# Mutating a helical minibinder against a DinB-like protein

The target is a DinB-like domain-containing protein from Dehalogenimonas, possibly a single domain of it.

Target sequence: MNSLKKKLLLDSFVAAPDQLESALKSIDLKIVDWKPGQGEWSVRQVVFHVVDGEANYYLRIRKAIAEPGGTVIAYDQNKWTDHFDYPGRSIEEGLRLFRLLRTSTYQLMAQLPDSAWANTVQHSERGTLTLENLLNGTESHVLEHLRQIQDNVTRFANR

Starting binder: GINFTPIQLIIYDAYMRKLRPLEAELKRLEGDGKADPALAKEIKDMAKSTQKKVKRTEADGAKN

Predicted complex (target, then binder):
């Protein structure tokens, strides 16, 4: 992977905690627990899905670095949301946890030799993933759920 | 877009932070007489999809 693209991936990766925090500061807190419909997530549930998703990426990235060719596991996000008490959790705590997970992983990746960027893992549902694929996944995961949060905001306004 | 919400602006800015340096790199390469059709296609695809991705209403493509 060339130097410019690596820099852009790392910059995007470390920017995510500020993006998430800024997005949450821009909305009215009284909509945080509003659900758009049956079986749909509130903003708080989306946030903690993003946090737990980050915890899963934390481990997958470390596996790719230290144990290339190793297996990483898919998880059922709906079972996690249904089982865990996301509505009982503090968004500020969640944002702090997300930031620590992301920045700890960033510090590790920022020191990697170029050869390590060719490392792969075997994902139980997605097949072979490079470190670049994992980082792209972390970016799209945050941005797509920011769109979902905006959709909740819009639907609340139009309820 | 002209009428982006604060969250949409964050998403738009995230895409543009990647797109703008790639556009600058392509322009630099072309100024040096170095064609890079793969980069040009990647930039065109990113630019074409950015507006749609900012406003899309559900997660797509990323797997858990």
């Amino acid at each position: 992977m060339n130097s410019l693209k690596k820099k852009l991936l790392l910059d995007s990766f470390v920017a995510a905690p500020d993006q998430l925090e800024s997005a949450l500061k821009s909305i009215d807190l009284k909509i945080v627990d509003w659900k758009p419909g049956q079986g749909e997530w509130s903003v708080r549930q989306v946030v903690f899905h993003v946090v737990d998703g980050e915890a899963n990426y934390y481990l997958r990235i470390r596996k790719a670095i230290a144990e290339p060719g190793g297996t990483v596991i898919a998880y059922d996000q709906n079972k996690w949301t249904d089982h865990f008490d996301y509505p009982g959790r503090s968004i500020e705590e969640g944002l702090r946890l997300f930031r620590l997970l992301r920045t700890s992983t960033y510090q590790l990746m920022a020191q990697l030799p170029d050869s390590a960027w060719a490392n792969t893992v075997q994902h139980s549902e997605r097949g072979t993933l490079t470190l670049e694929n994992l980082l792209n996944g972390t970016e799209s995961h945050v941005l797509e759920h920011l769109r979902q949060i905006q959709d909740n905001v819009t639907r609340f306004a139009n309820r | 877009g002209i009428n982006f919400t604060p969250i949409q602006l964050i998403i738009y800015d995230a895409y543009m932070r990647k797109l703008r340096p790639l556009e600058a790199e392509l322009k630099r390469l072309e100024g040096d007489g170095k064609a890079d059709p793969a980069l040009a296609k990647e930039i065109k695809d990113m630019a074409k999809s950015t507006q749609k991705k900012v406003k899309r209403t559900e997660a797509d493509g990323a797997k858990n």

The binder has 64 residues and two helices. Along helix 1, Ile7, Ile10 and Ile11 cover a patch including target Ala23 and Leu146, Ala14 and Tyr15 meet target Leu143, and Pro21 and Leu22 rest on target Leu8. Helix 2 reaches target Lys5 and Arg147.

All structures and binding effects here are computed, not measured. Each candidate mutates the running best, initially the starting design, and is compared with it.

## p.Ala59Val/p.Ala62Phe

In helix 2, Ala59 has no steady target contact and Ala62 grazes target His141 and Glu144. Is binding diminished in this candidate?

Prediction: No, it is about the same. Val59 brushes target Glu144 and Phe62 packs against target His141, apparently too peripherally to matter. Neither is kept.

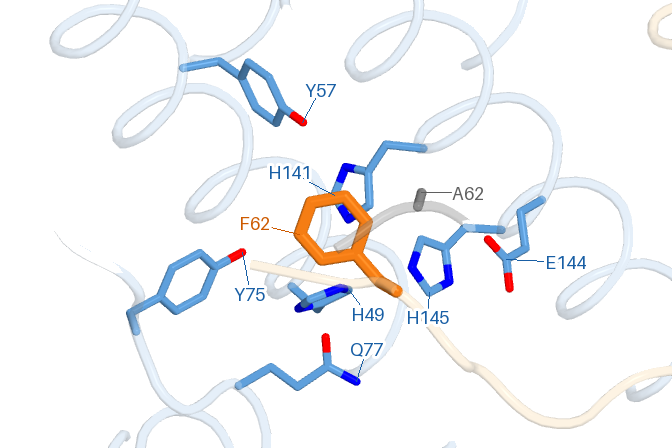
The p.Ala62Phe site near target His141 and Glu144, with the old side chain gray, the new one orange and target residues blue. Only one of the repeated predictions is pictured each time, with dashes for its possible hydrogen bonds; the text goes by what most predictions agree on, which may be fewer bonds.

## p.Arg17Ile/p.Leu22Asp

In helix 1, Arg17 grazes target Leu8, while Leu22 packs against target Lys5 and Leu8. Do these mutations strengthen binding?

Prediction: No, binding gets far weaker, and both are dropped. The candidate has no reliable modelled placement. Putting a charge against a target leucine is a plausible cause, though the two mutations cannot be separated.

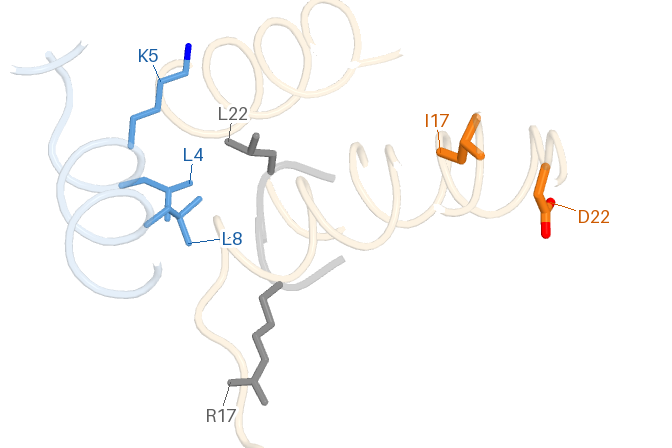
The p.Arg17Ile/p.Leu22Asp candidate overlaid on the earlier pose, beside target Leu4, Lys5 and Leu8.

## p.Leu22Met/p.Ala62Leu

Leu22 lies against target Lys5 and Leu8, and Ala62 skims target His141 and Glu144. Is this pair a gain or a loss?

Prediction: Seemingly neither, so the starting design stays. Met22 retains target Leu8, and Leu62 meets target Gly137. Methionine probably preserves the nonpolar contact that leucine supplies.

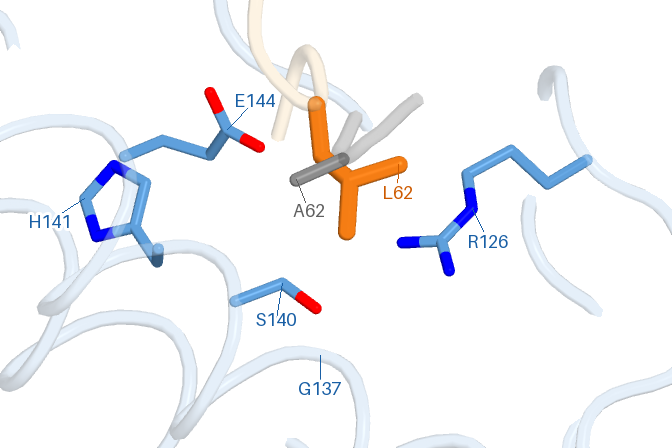
The p.Ala62Leu site near target Gly137, His141 and Glu144.

## p.Ala40Ile

Ala40, in helix 2, makes no steady contact with the target. Is binding up, down or flat?

Prediction: Up, by a large margin, making this the running best. Ile40 has no steady target contact either, but the pose shifts. Binder Leu39 now packs on target Asn2, and Glu42 on target Lys5. Binder Tyr15 moves its hydrogen bond from target Arg147 to Glu144, and Lys53 loses its backbone hydrogen bond with Arg147. The larger side chain may act indirectly, by changing how the binder's helices pack.

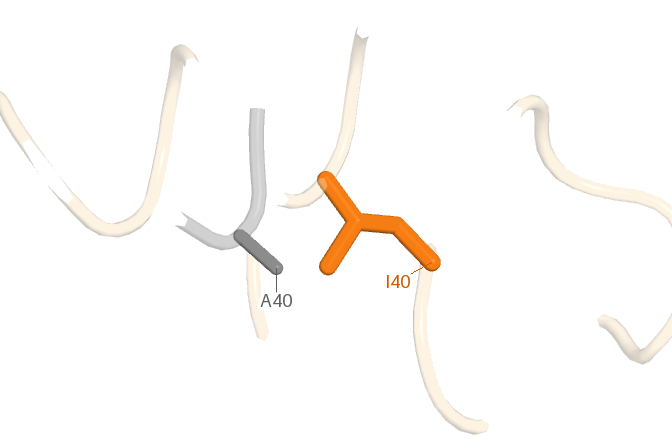
The p.Ala40Ile site, with the old binder overlaid on the new pose and no target residue close enough to draw.

## p.Ala14Asp/p.Leu39Glu

Ala14 in helix 1 packs against target Leu143, and Leu39 in helix 2 against target Asn2. Is the target held more firmly than by the running best?

Prediction: Yes, more firmly, and both mutations join Ile40 in the running best. Asp14 hydrogen-bonds to target Ser12 and Gln19, despite the nearby negative charge of target Glu139. Glu39 hydrogen-bonds to target Asn2.

Binder Lys18 and Glu42 gain hydrogen bonds to target Ser12 and the Asn2 backbone, respectively, and Pro21 reaches target Leu4. Binder Tyr15 loses its bond to target Glu144, and Lys18 its packing on Glu139. Matching polar target groups probably helps, but neither mutation can be credited alone.

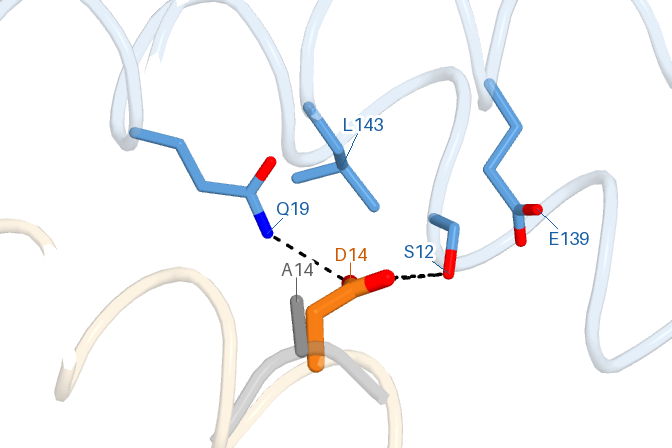
The p.Ala14Asp site among target Ser12, Gln19, Glu139 and Leu143.

## p.Pro6Arg

Pro6, at the start of helix 1, rests on target Ser26. Does arginine diminish binding?

Prediction: No, it is essentially undiminished. Arg6 packs on the same serine and finds no acidic partner, which may explain the tie. Proline stays.

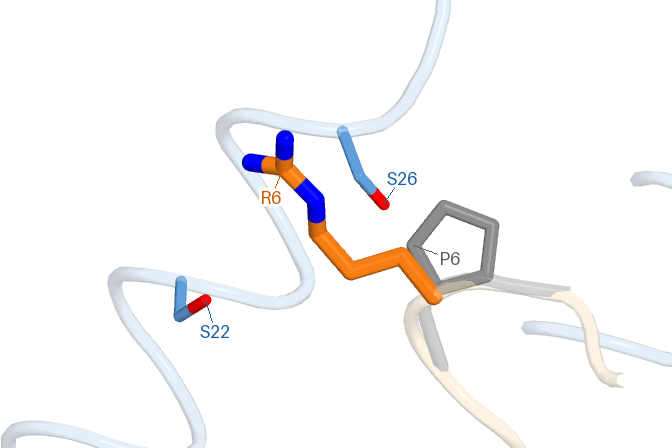
The p.Pro6Arg site beside target Ser22 and Ser26.

## p.Arg17Glu

Arg17 in helix 1 only brushes target Leu8 and Asp11. Does reversing its charge strengthen binding?

Prediction: No, binding stays about the same, and arginine remains. Glu17 just grazes target Leu8, suggesting that charge matters little at this edge.

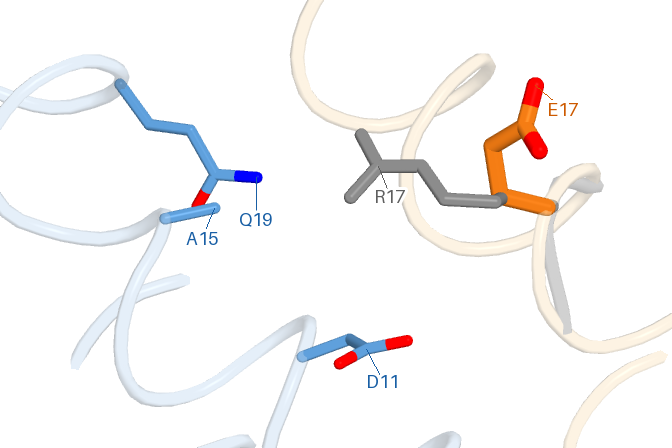
The p.Arg17Glu site near target Asp11, Ala15 and Gln19.

## p.Thr57Asp

Thr57 in helix 2 hydrogen-bonds to target Arg147. Is aspartate a gain or a loss?

Prediction: Seemingly a wash, so it is not kept. Asp57 forms a salt bridge with target Arg147, but binder Asp60 loses its own, and binder Lys53 comes near that arginine's like charge. One bridge appears simply to replace another.

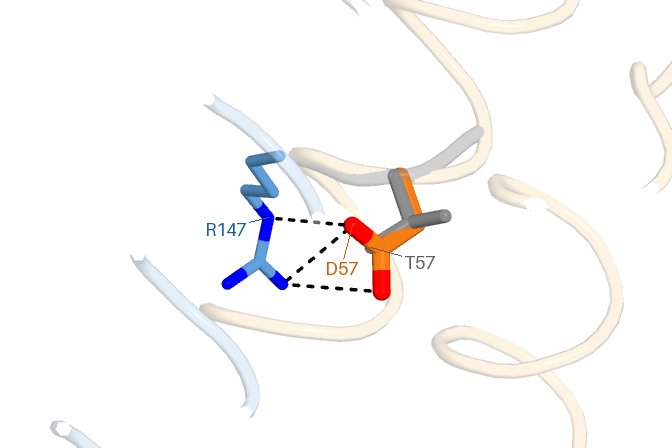
The p.Thr57Asp site facing target Arg147.

## p.Ile43Trp

Ile43 in helix 2 packs against target Asn2. Does binding go up, go down or stay flat?

Prediction: Down, and isoleucine stays. Trp43 reaches target Asn2, Leu4 and Lys5, but binder Glu39 and Glu42 lose their hydrogen bonds to Asn2, and Pro21 leaves Leu4. The bulky ring probably crowds out better interactions.

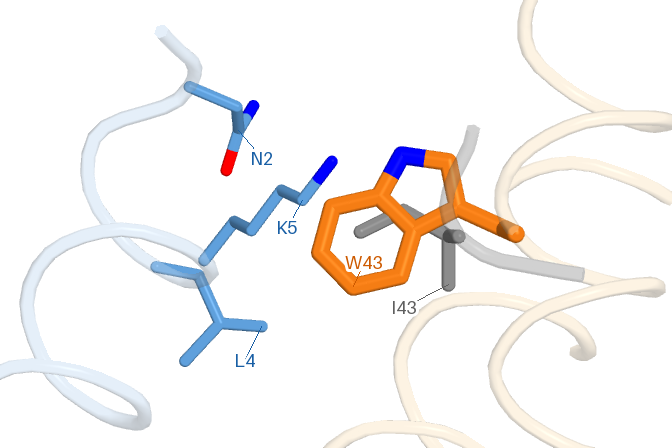
The p.Ile43Trp site beside target Asn2, Leu4 and Lys5.

## p.Gln8Leu/p.Pro21Gln

In helix 1, Gln8 lies against target Gln150, and Pro21 against target Leu4 and Leu8. Does this pair grip more firmly than the running best?

Prediction: No, less firmly, and both are discarded. The binder's new Leu8 still meets target Gln150. Gln21 keeps target Leu8, which binder Met46 also reaches, but loses target Leu4. A polar amide may suit those leucines poorly, although either mutation could be responsible.

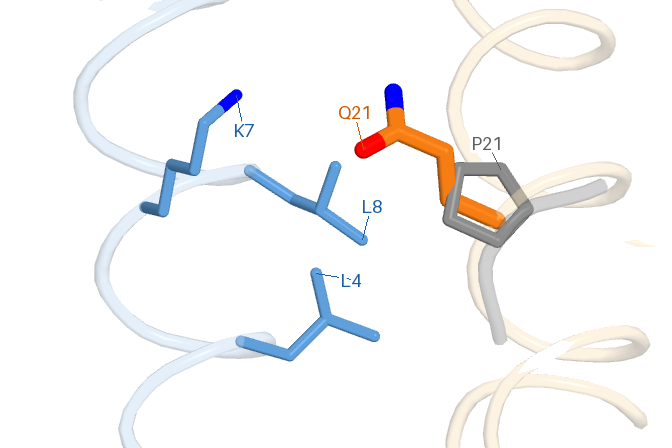
The p.Pro21Gln site near target Leu4, Lys7 and Leu8.

## p.Lys18Ala/p.Ala59Glu

Lys18 in helix 1 packs on target Leu8, hydrogen-bonds to Ser12 and forms a salt bridge with Glu139. Ala59 in helix 2 has no steady target contact. Is binding diminished?

Prediction: No, it holds about level, and neither mutation is adopted. Ala18 merely brushes target Leu8, Glu59 finds no steady partner, and binder Lys53 loses its bridge to target Glu144. The contacts do not explain why these losses cost so little.

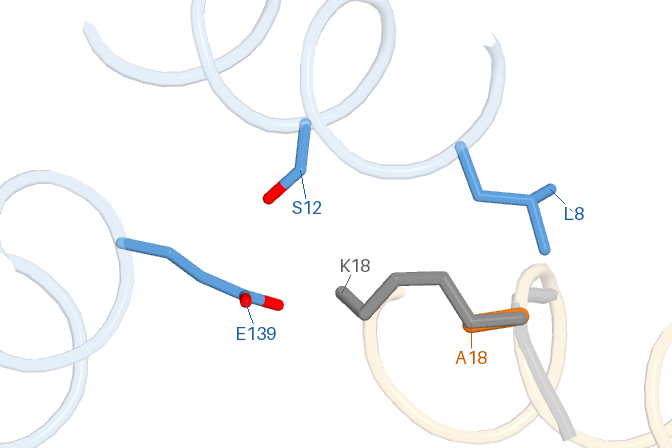
The p.Lys18Ala site near target Leu8, Ser12 and Glu139.

## p.Ile7Val

Ile7 in helix 1 sits against target Ala23, Leu146 and Gln150. Does valine strengthen binding?

Prediction: No, it changes little, and isoleucine is retained. Val7 keeps the same partners, while binder Asp14 gains packing on target Leu143. A smaller nonpolar side chain seems sufficient.

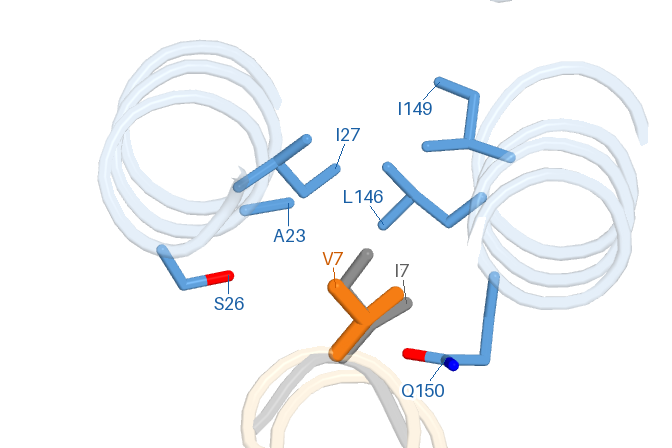
The p.Ile7Val site facing target Ala23, Leu146 and Gln150.

## p.Glu25Tyr

Glu25 in helix 1 leans on target Leu4. Would you call tyrosine a gain or a loss?

Prediction: Seemingly neither, so the running best stands. Tyr25 packs on the same leucine, and its ring apparently finds nothing further to cover.

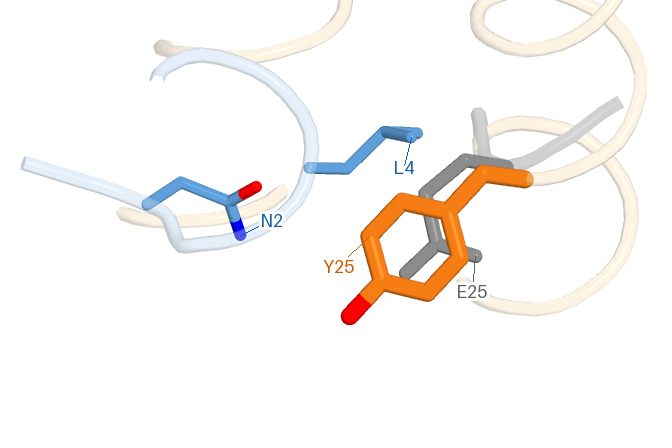
The p.Glu25Tyr site near target Asn2 and Leu4.

## p.Ile7Met

Ile7 covers target Ala23, Leu146 and Gln150. With methionine there, is binding up, down or flat?

Prediction: Flat, and the mutation is set aside. Met7 additionally reaches target Ile27 and Ile149. Binder Asp14 packs on target Leu143, and Tyr15 hydrogen-bonds to target Glu144. Given the valine result, this patch seems to accept nonpolar side chains of varying length.

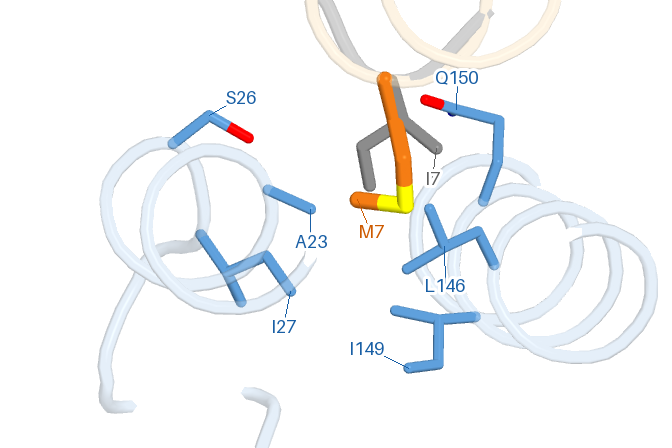
The p.Ile7Met site among target Ala23, Ile27, Leu146, Ile149 and Gln150.

## p.Glu25Asn

Glu25 touches target Leu4. Does the shorter, neutral asparagine give a firmer hold than the running best?

Prediction: No, about as firm, so glutamate stays. Asn25 keeps the contact, although binder Pro21 loses target Leu4. As with tyrosine, side-chain identity seems unimportant here.

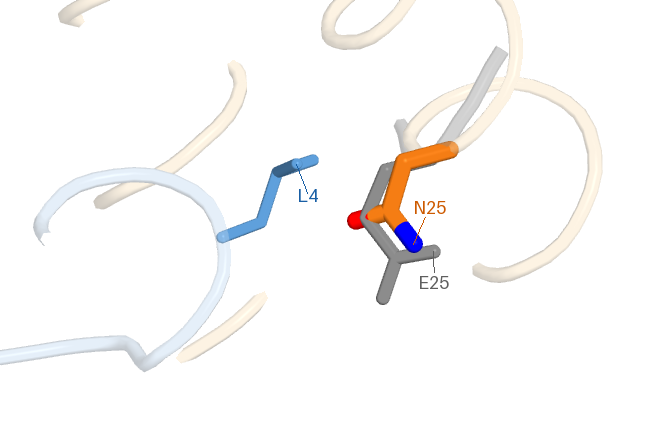
The p.Glu25Asn site beside target Leu4.

## p.Tyr15Gln

Tyr15 in helix 1 packs against target Leu143. Is binding diminished without its ring?

Prediction: No, it is much the same, and tyrosine remains. Gln15 hydrogen-bonds to target Glu139. Binder Ile7, Ile11 and Asp14 gain packing on target Ile149, Leu143 and Gln19, respectively, while Lys53 and Arg56 lose their bridges to target Glu144. Gains and losses plausibly cancel.

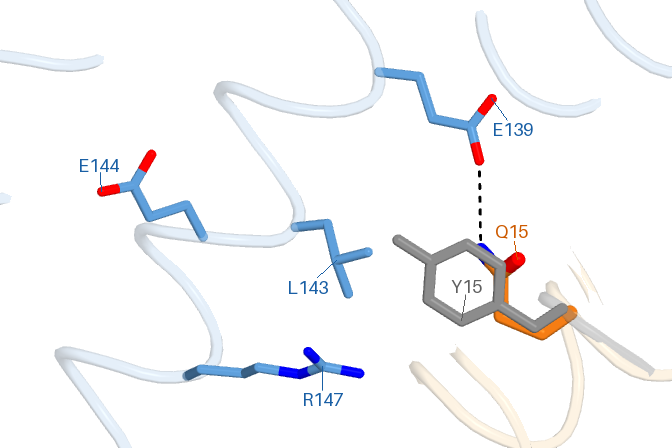
The p.Tyr15Gln site near target Glu139, Leu143, Glu144 and Arg147.

## p.Asp14Glu/p.Glu25Pro

In helix 1, Asp14 hydrogen-bonds to target Ser12 and Gln19 near Glu139, and Glu25 rests on target Leu4. Does this pair strengthen binding?

Prediction: No, binding is far weaker, and neither is kept. No dependable bound arrangement emerges. Proline may disrupt the helix where tyrosine and asparagine are tolerated, or the longer Glu14 may miss its partners and crowd target Glu139. Both could contribute.

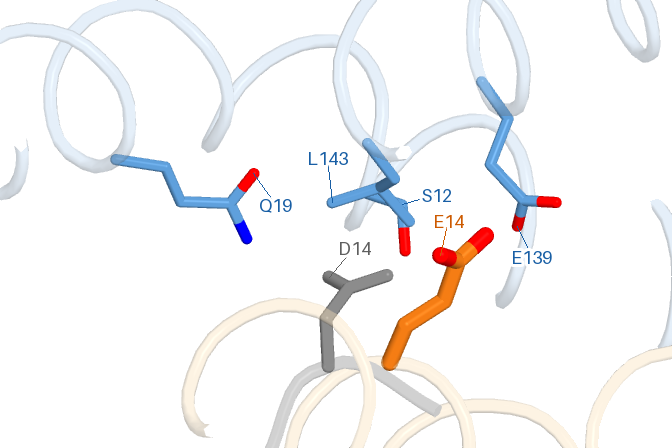
The p.Asp14Glu site overlaid on the earlier pose, near target Ser12, Gln19, Glu139 and Leu143.

## p.Glu42Thr

Glu42 in helix 2 packs on target Asn2 and Lys5, hydrogen-bonding to the former's backbone and forming a salt bridge with the latter. It also lies near target Glu132. Is threonine a gain or a loss?

Prediction: Seemingly a wash, and glutamate stays. Thr42 only skims target Asn2 and Lys5, while binder Asp14 gains packing on target Leu143 and Tyr15 a hydrogen bond to target Glu144. These gains, with relief of repulsion from Glu132, may offset the lost bonds.

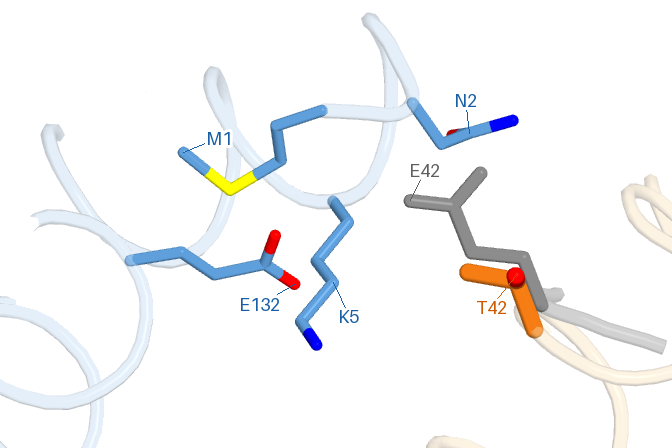
The p.Glu42Thr site near target Met1, Asn2, Lys5 and Glu132.

## The best design

The overall best is p.Ala14Asp/p.Leu39Glu/p.Ala40Ile. It has a confidently modelled interface and is predicted to bind far better than the starting design.

Final binder: GINFTPIQLIIYDDYMRKLRPLEAELKRLEGDGKADPAEIKEIKDMAKSTQKKVKRTEADGAKN

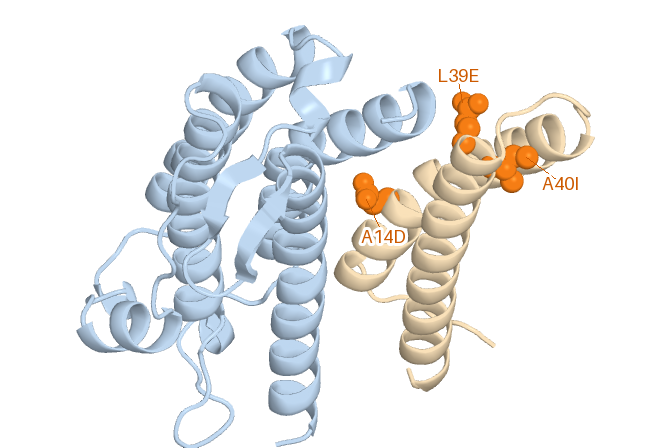
The final complex, with the target pale blue, the binder pale orange and side chains that differ from the start as orange spheres.

## What this target wants

The predictions favor a nonpolar stripe along helix 1. Binder Ile7, Ile10 and Ile11 cover the patch around target Ala23 and Leu146, while Pro21 and Leu22 cover the one around target Leu4 and Leu8. Valine or methionine serves at position 7, and methionine appears acceptable at 22.

They also favor Asp14 facing target Ser12 and Gln19, together with Glu39 facing target Asn2. Ile40 brings a large predicted gain without steady target contact. Binder Lys53, Arg56, Thr57 and Asp60 engage target Glu144 and Arg147, though individual salt bridges appear dispensable. Binder positions 6, 15, 17, 25 and 42 tolerate some substitution.

The predictions argue against tryptophan at binder position 43, where it disturbs the bonds to target Asn2. More tentatively, since each comes paired with another mutation, they discourage polar or charged residues at 21 and 22, a longer acid at 14 and proline at 25.